User: The target is a DUF2513 domain-containing protein from Bacillota.

Target sequence: MNNIFNSTFEVSLRILIILSEYQDTHISTDTIAAIDFISIYGAEFEISDTNLHGDNIFKFSEFTSRRTLIQQGVKKLVLQNLISVLPSEDGFTYHINNNGRKYINLFESNYAHTYKEMCHKARQFILNRTEKDVLKMINELSIYSLKKRGI

Starting minibinder sequence: ETLDEQLKRVKRLKKRVKKAVKKAKKKYKKSGDDDDEQDVINLKKILMLVEFPEEVAKVFIREAKKAKKSGEDAEEVKRIGQGLFADFEFPGD

Predicted starting complex, target first:
Amino acid sequence: MNNIFNSTFEVSLRILIILSEYQDTHISTDTIAAIDFISIYGAEFEISDTNLHGDNIFKFSEFTSRRTLIQQGVKKLVLQNLISVLPSEDGFTYHINNNGRKYINLFESNYAHTYKEMCHKARQFILNRTEKDVLKMINELSIYSLKKRGI
Amino acid sequence: ETLDEQLKRVKRLKKRVKKAVKKAKKKYKKSGDDDDEQDVINLKKILMLVEFPEEVAKVFIREAKKAKKSGEDAEEVKRIGQGLFADFEFPGD
Repeated sequence: MNNIFNSTFEVSLRILIILSEYQDTHISTDTIAAIDFISIYGAEFEISDTNLHGDNIFKFSEFTSRRTLIQQGVKKLVLQNLISVLPSEDGFTYHINNNGRKYINLFESNYAHTYKEMCHKARQFILNRTEKDVLKMINELSIYSLKKRGI
Repeated sequence: ETLDEQLKRVKRLKKRVKKAVKKAKKKYKKSGDDDDEQDVINLKKILMLVEFPEEVAKVFIREAKKAKKSGEDAEEVKRIGQGLFADFEFPGD
């Protein structure tokens, strides 16, 4: 039961934090999904001591499902006028708007602070890497994890 | 469902998680087992996760009240908050 709070609600709020940390930079849903994954499973990427939502050995096999939730989340946030969408060479990209910034800056809970901190570490982890390279890393870790468990 | 009703549901969930943390702590104190310590750690993480929806509801309730007092569009603030919660699925037990 490690999918607690991975509904569109929770994912949307994490997207808002990610885009707040990216400020004026427009990023794709694949980058958002990668940052969210690395932020939650930071121990697997050696950027924290523990995973934010606990341990789940099948978490890497969930990544495709997470990308779908991210797509639903950005759609919701656009419709709520908390983020904006722009076309790019490889599809649509997103950034936080002033309305989204207004609300995200009001969150001070331990979870919000911890996630923001992990988001910063995840962004540093993927610095100087392409989106493609990051997604490849996530896929390779999934294969390694399954082999280690005999799956 | 109103933001106040959503906040009440989150507070009930939080109370249940707090009871589970207390029970897990007592079990670990009695056993000293590493598995029981891990249960405490996991439940504390769940408690932290529940605190964020609680904060979100409180923030939007507060901001809607502020908007009403200042003559701003309080109904827009409520719509944003309620819209964010529309897909919120409270886990069962």

Model: Every structure and every effect on binding described here comes from computation, not from measurement.

User: The first step swaps the binder's glutamate 55 to serine and valine 77 to alanine. What happens?

Model: Glu55 lies against target Phe107, Glu108 and Ser109, hydrogen bonding to the Glu108 and Ser109 backbone and the Ser109 side chain. Val77 only grazes target Tyr103. The pair is predicted to be harmless, and the starting design remains the parent sequence, the best so far. Ser55 keeps the bond to the Glu108 backbone, which may be enough.

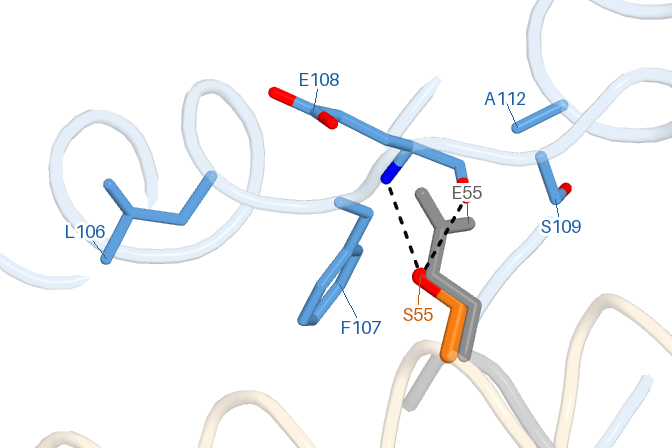
Glutamate 55 to serine beside target Phe107, Glu108 and Ser109, with the old side chain gray, the new one orange and target residues blue. Throughout, dashed lines are the polar contacts of just the one model drawn; a bond that most other predictions lack is treated as absent in the text.

User: What about glutamate 55 to leucine?

Model: This replaces the same hydrogen-bonding side chain, and the modelled interaction gets weaker. Leu55 touches the same target residues but forms no hydrogen bonds. Since serine is tolerated, this target loop probably needs a polar partner more than a long one.

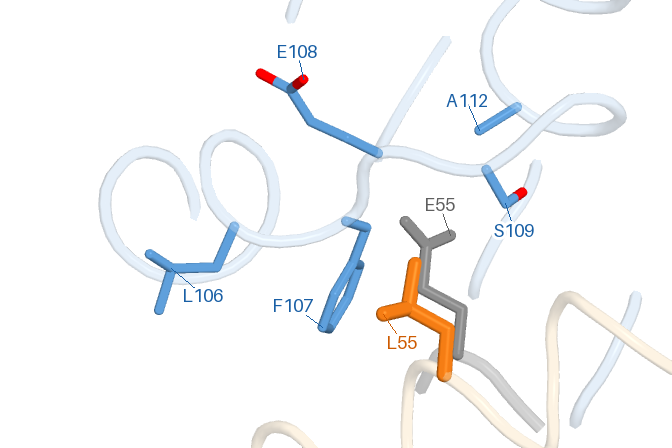
Glutamate 55 to leucine near target Phe107, Glu108 and Ser109.

User: And lysine 44 to glutamate with leucine 49 to tyrosine?

Model: Both are in the binder's second helix, where Lys44 has no lasting target contact and Leu49 rests on target Phe5 and Tyr111. Together the swaps are predicted to strengthen binding, and both enter the parent sequence. Tyr49 keeps those neighbors and hydrogen bonds to target Glu10, while Glu44 stays clear. The added bond could help, but this step cannot separate the swaps.

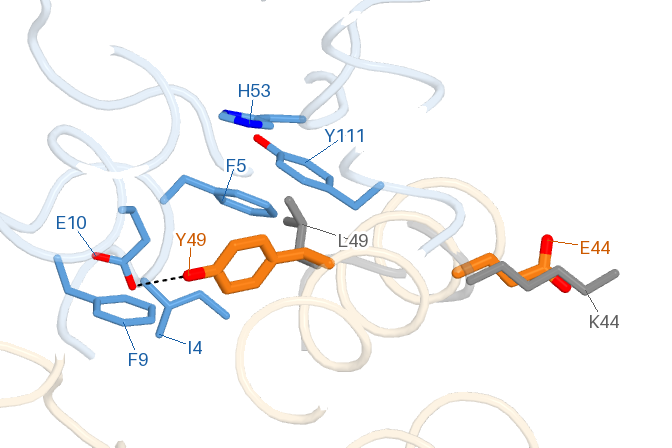
Leucine 49 to tyrosine and lysine 44 to glutamate, with target Phe5, Glu10 and Tyr111.

User: Next is lysine 45 to glutamate, leucine 84 to alanine and glutamate 89 to alanine.

Model: Lys45 hydrogen bonds to target Thr50 and the Asn51 backbone and lies along His53 and Gly54. Leu84 touches target Leu82 and bonds through its backbone to Lys76, while Glu89 has no stable partner. The modelled interaction gets much weaker, so the set is dropped. Glu45 loses its hydrogen bonds, and Ala84 trades its partners for target Phe9. Glutamate cannot donate bonds as lysine does, a plausible cause, though shrinking Leu84 may also matter.

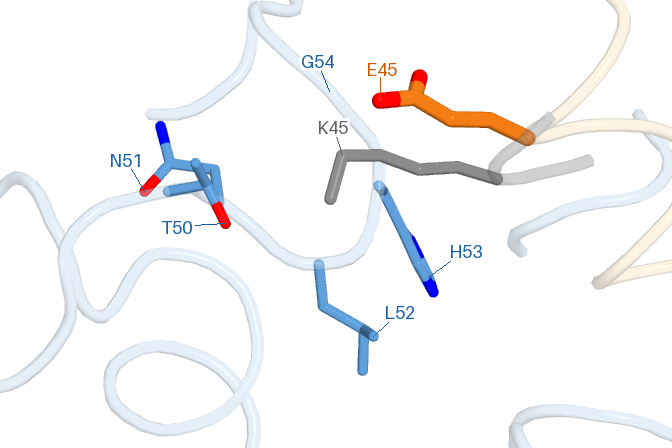
Lysine 45 to glutamate beside the target loop from Thr50 to Gly54.

User: How about tyrosine 49 to leucine, valine 59 to isoleucine and glycine 83 to alanine?

Model: Tyr49 meets target Phe5, Glu10 and Tyr111, Val59 sits against target Leu106 and Phe107, and the Gly83 backbone bonds to target Lys76. This combination is predicted to weaken binding and is set aside. Leu49 loses the Glu10 bond, Ile59 keeps the same neighbors, and Ala83 adds contact with target Gln80. Any of them could be responsible.

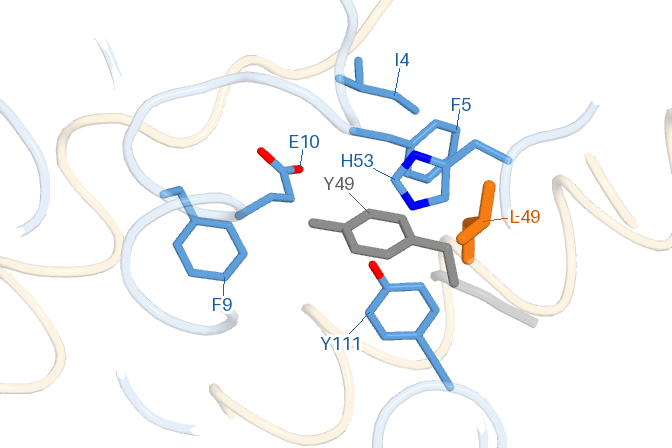
Tyrosine 49 to leucine among target Phe5, Glu10, His53 and Tyr111.

User: And valine 59 to isoleucine alone?

Model: Val59 starts against target Leu106 and Phe107, and the swap is predicted to be harmful. Ile59 touches the same residues, so the contacts offer no explanation, though the extra carbon may crowd a snug spot. This swap could account for the previous step's loss.

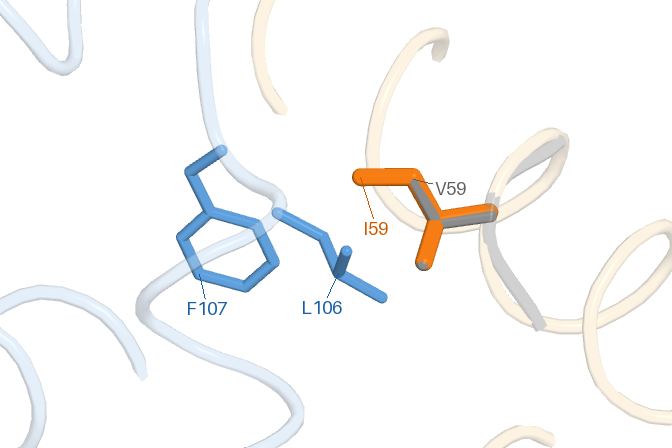
Valine 59 to isoleucine against target Leu106 and Phe107.

User: What does phenylalanine 85 to histidine do?

Model: Phe85, in the binder's third helix, leans on target Phe9. Predicted binding weakens. His85 still reaches Phe9, but its smaller, more polar ring is probably a poorer match for that hydrophobic surface. Binder Phe52 also loses touch with target Ile17.

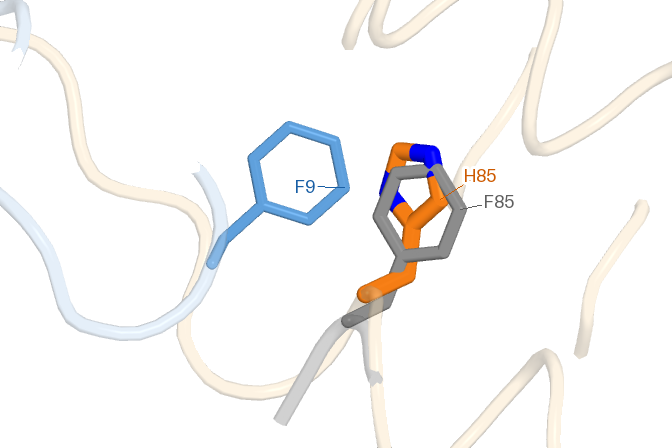
Phenylalanine 85 to histidine next to target Phe9.

User: Now glutamine 6 to isoleucine with tyrosine 49 to leucine?

Model: Gln6 makes no steady target contact, and Tyr49 carries the bond to target Glu10. The modelled interaction is about unchanged, so the parent sequence stays. Ile6 remains off the interface, and Leu49 touches target Phe5, His53 and Tyr111. The Glu10 bond therefore looks dispensable, which makes tyrosine a doubtful explanation for the earlier gain.

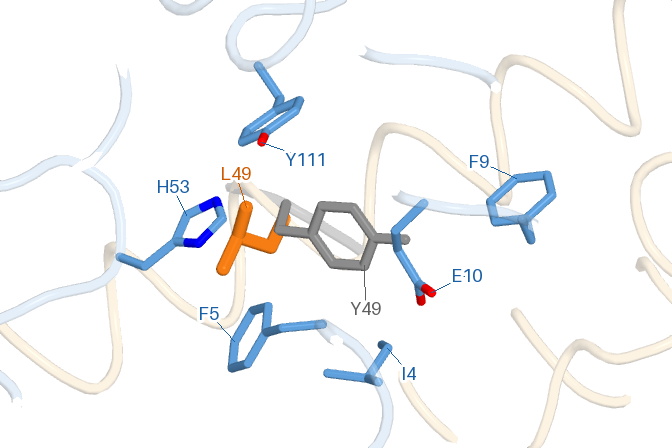
Tyrosine 49 to leucine, with target Phe5, Glu10, His53 and Tyr111.

User: What about isoleucine 80 to valine?

Model: Ile80, in the third helix, touches target Leu82. Shortening it is predicted to be harmless, though the swap is not kept. Val80 still reaches Leu82, so the missing carbon seems to contribute little.

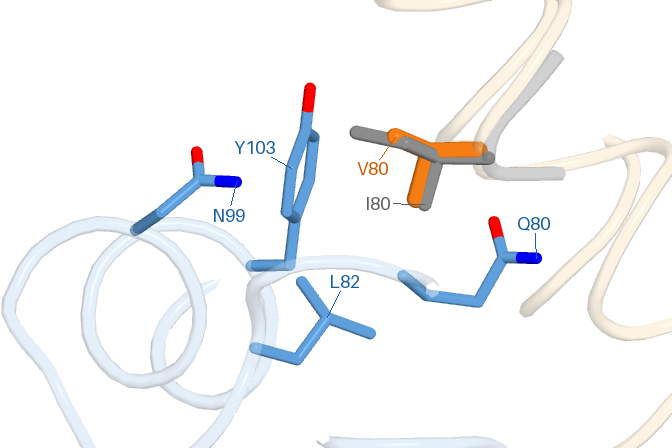
Isoleucine 80 to valine near target Gln80, Leu82 and Tyr103.

User: And proline 53 to phenylalanine?

Model: Pro53, in the second helix, touches only target Phe9. The swap is predicted to strengthen binding and joins the parent sequence. Phe53 spreads across target Phe5, Phe9, Glu10 and Leu13, probably burying hydrophobic surface that proline leaves uncovered. Removing a proline may also steady the helix. Nearby, binder Tyr49 switches its hydrogen bond from target Glu10 to Arg14.

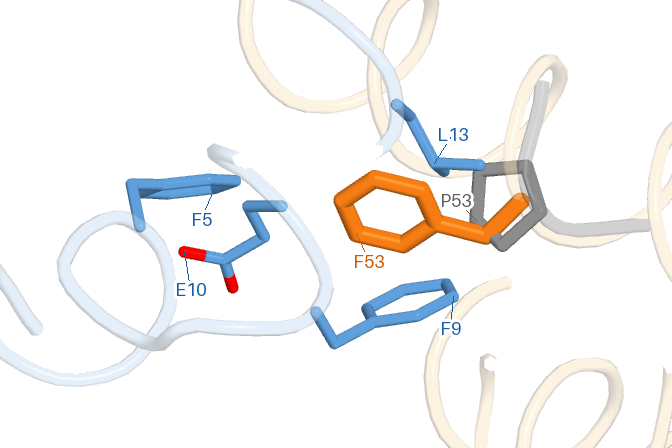
Proline 53 to phenylalanine among target Phe5, Phe9, Glu10 and Leu13.

User: What happens with phenylalanine 52 to threonine?

Model: Phe52 nestles among target Leu13, Ile17, Phe107, Tyr111 and Ala112. With threonine, the modelled interaction gets far weaker. Thr52 hydrogen bonds to target Ser109 but loses all those hydrophobic neighbors. A small polar group apparently cannot make up for emptying this pocket.

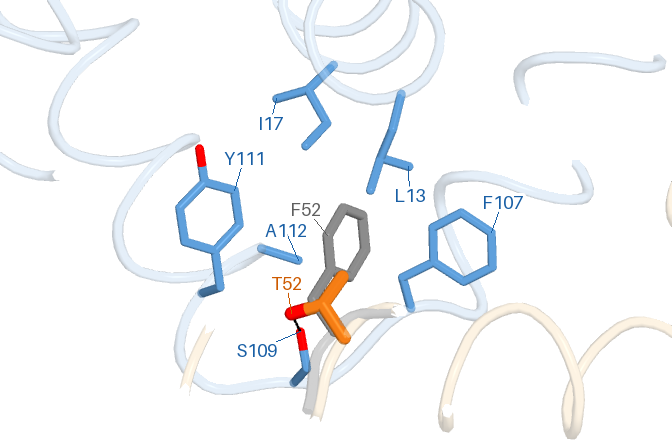
Phenylalanine 52 to threonine amid target Leu13, Ile17, Phe107, Ser109, Tyr111 and Ala112.

User: How about phenylalanine 88 to tyrosine?

Model: Phe88, in the binder's tail loop, rests on target Phe9. Predicted binding stays about level, and the parent sequence stands. Tyr88 adds contact with target Ser7 and a hydrogen bond to Glu10, but binder Asp87 loses its hold on target Thr8 and the Phe9 backbone. These changes may cancel.

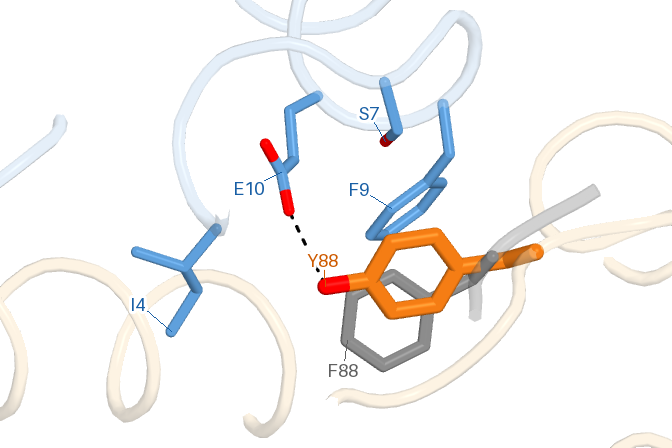
Phenylalanine 88 to tyrosine near target Ser7, Phe9 and Glu10.

User: And that swap together with glutamine 6 to asparagine and glutamate 76 to leucine?

Model: Of these binder residues, only Phe88 steadily touches the target, at Phe9. The set is predicted to be neutral and is not adopted. Tyr88 again bonds to target Glu10, while Asn6 and Leu76 find no partners. That bond seems to bring little net benefit.

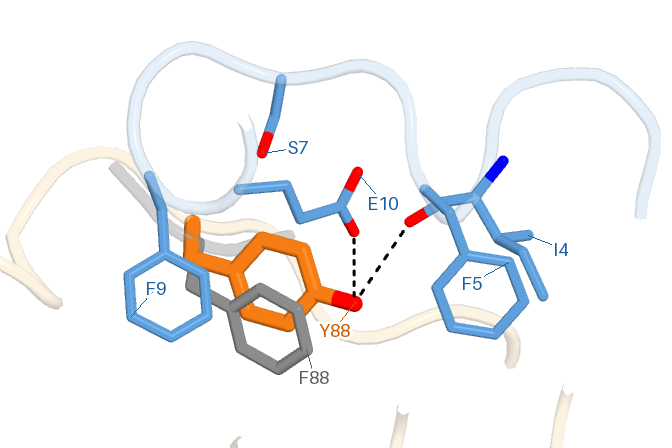
Phenylalanine 88 to tyrosine, with target Phe5, Ser7, Phe9 and Glu10.

User: Next is glutamate 1 to proline, tyrosine 49 to leucine and phenylalanine 88 to valine.

Model: Glu1 has no regular target contact. Tyr49 touches target Phe5, Glu10, His53 and Tyr111 and bonds to Arg14, while Phe88 lies on target Phe9. The modelled interaction gets stronger, and all three swaps pass into the parent sequence. Pro1 stays clear, Leu49 keeps Phe5, Glu10 and Tyr111, and Val88 reaches target Ile4 as well as Phe9. Binder Ile80 gains target Tyr103, and binder Leu84 gains Phe9. Smaller side chains may let the surfaces settle together, but no single swap can be credited.

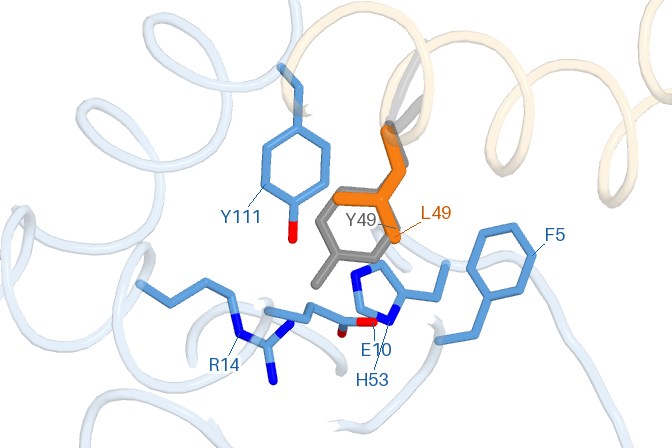
Tyrosine 49 to leucine beside target Phe5, Glu10, Arg14, His53 and Tyr111.

User: What about glutamine 38 to glutamate?

Model: Gln38 just brushes target Gly54 and Asp55. The swap is predicted to leave binding much the same and is not kept. Glu38 puts a negative charge near Asp55, and binder Asn42 loses its bond to that residue's backbone. This edge of the interface appears forgiving.

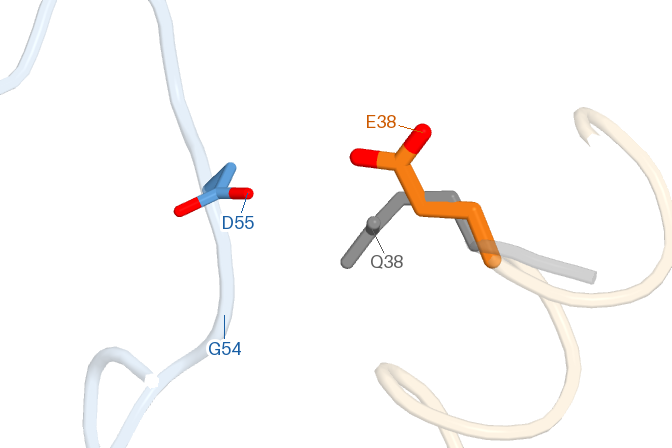
Glutamine 38 to glutamate near target Gly54 and Asp55.

User: And phenylalanine 52 to valine, arginine 79 to methionine and phenylalanine 85 to tyrosine?

Model: Phe52 fills its hydrophobic pocket, Arg79 hydrogen bonds to target Gln80, and Phe85 leans on target Phe9. The combination is predicted to be very harmful. Val52 loses target Ile17, Phe107 and Ala112, Met79 loses the Gln80 bond, and Tyr85 stays on Phe9. Given the threonine result, an underfilled pocket is the leading suspect, though the other swaps may contribute.

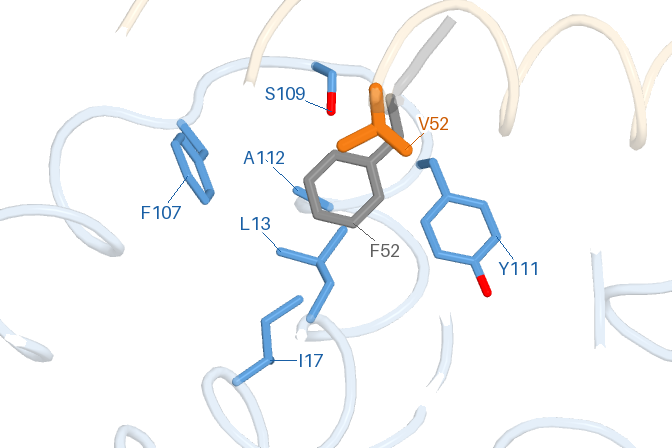
Phenylalanine 52 to valine among target Leu13, Ile17, Phe107, Tyr111 and Ala112.

User: How about glutamine 38 to arginine, glutamate 55 to serine and isoleucine 80 to leucine?

Model: Gln38 skims target Gly54 and Asp55, Glu55 bonds to target Glu108 and Ser109, and Ile80 touches target Leu82 and Tyr103. The modelled interaction holds about steady, leaving the parent sequence in place. Arg38 forms no salt bridge with Asp55, and Leu80 trades Leu82 for target Gln80. Ser55 again keeps the Glu108 backbone bond, supporting the idea that this bond suffices.

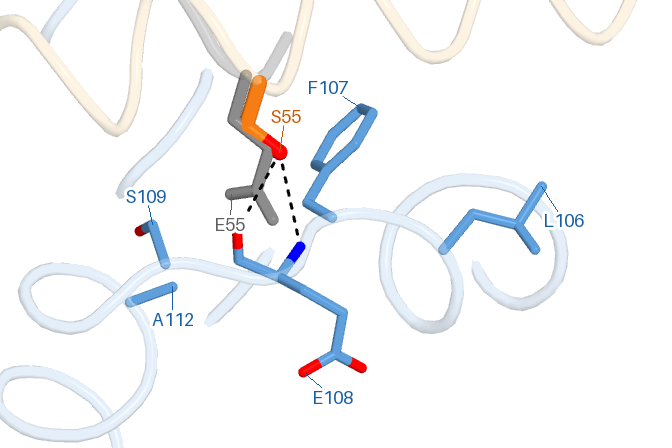
Glutamate 55 to serine alongside target Phe107, Glu108 and Ser109.

User: And arginine 62 to tryptophan with arginine 79 to histidine?

Model: Arg62 grazes target Leu106, and Arg79 bonds to target Gln80. The swaps are predicted to be harmless but are not carried forward. Trp62 finds no steady partner, and His79 only brushes Gln80. That hydrogen bond thus seems expendable, making its loss an unlikely cause of the large drop seen with Val52.

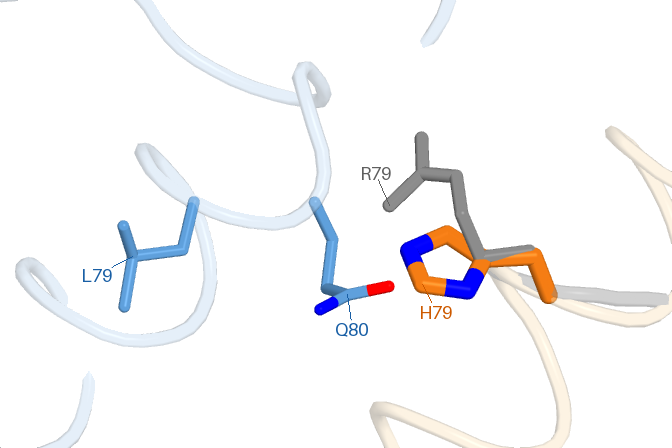
Arginine 79 to histidine beside target Leu79 and Gln80.

User: Which design comes out best overall?

Model: It is the current parent sequence: PTLDEQLKRVKRLKKRVKKAVKKAKKKYKKSGDDDDEQDVINLEKILMLVEFFEEVAKVFIREAKKAKKSGEDAEEVKRIGQGLFADVEFPGD

It carries glutamate 1 to proline, lysine 44 to glutamate, proline 53 to phenylalanine and phenylalanine 88 to valine, with position 49 back at leucine. It is predicted to bind much more strongly than the starting design, with a confidently modelled interface.

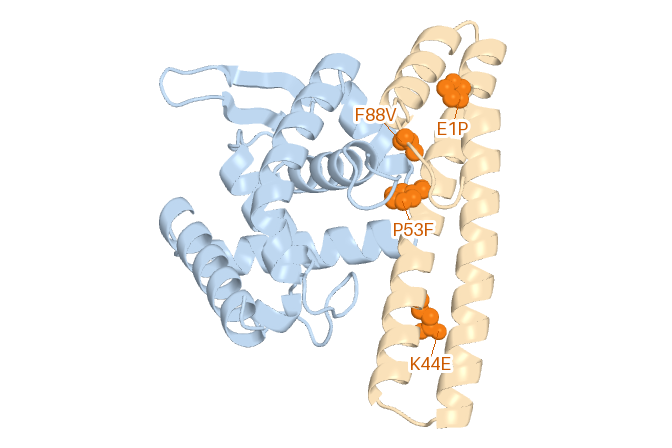
The whole final complex, with the target pale blue, the binder pale orange and side chains that differ from the start as orange spheres.

User: So what does this target want from a binder?

Model: The predictions favor aromatic bulk at the center of the binder's second helix. Phe52 fills the pocket formed by target Leu13, Ile17, Phe107, Tyr111 and Ala112, and Phe53 covers target Phe5, Phe9 and Leu13. Around them, the binder does best with valine at 59 against target Leu106 and Phe107, and phenylalanine at 85 on target Phe9. Leucine serves at 49, and valine at 88 belongs to a favorable combination.

The favored polar contacts involve target loops. Binder position 55 suits glutamate or serine, either of which bonds to the target Glu108 backbone. Binder Lys45 looks worth keeping for target Thr50 and Asn51, although it is never changed alone. Binder positions 38, 62, 79 and 80 tolerate some variation, and extra hydrogen bonds to target Glu10 show no clear benefit.

The predictions argue against a small residue at binder position 52, leucine at 55, isoleucine at 59, histidine at 85 and, less certainly, a negative charge at 45.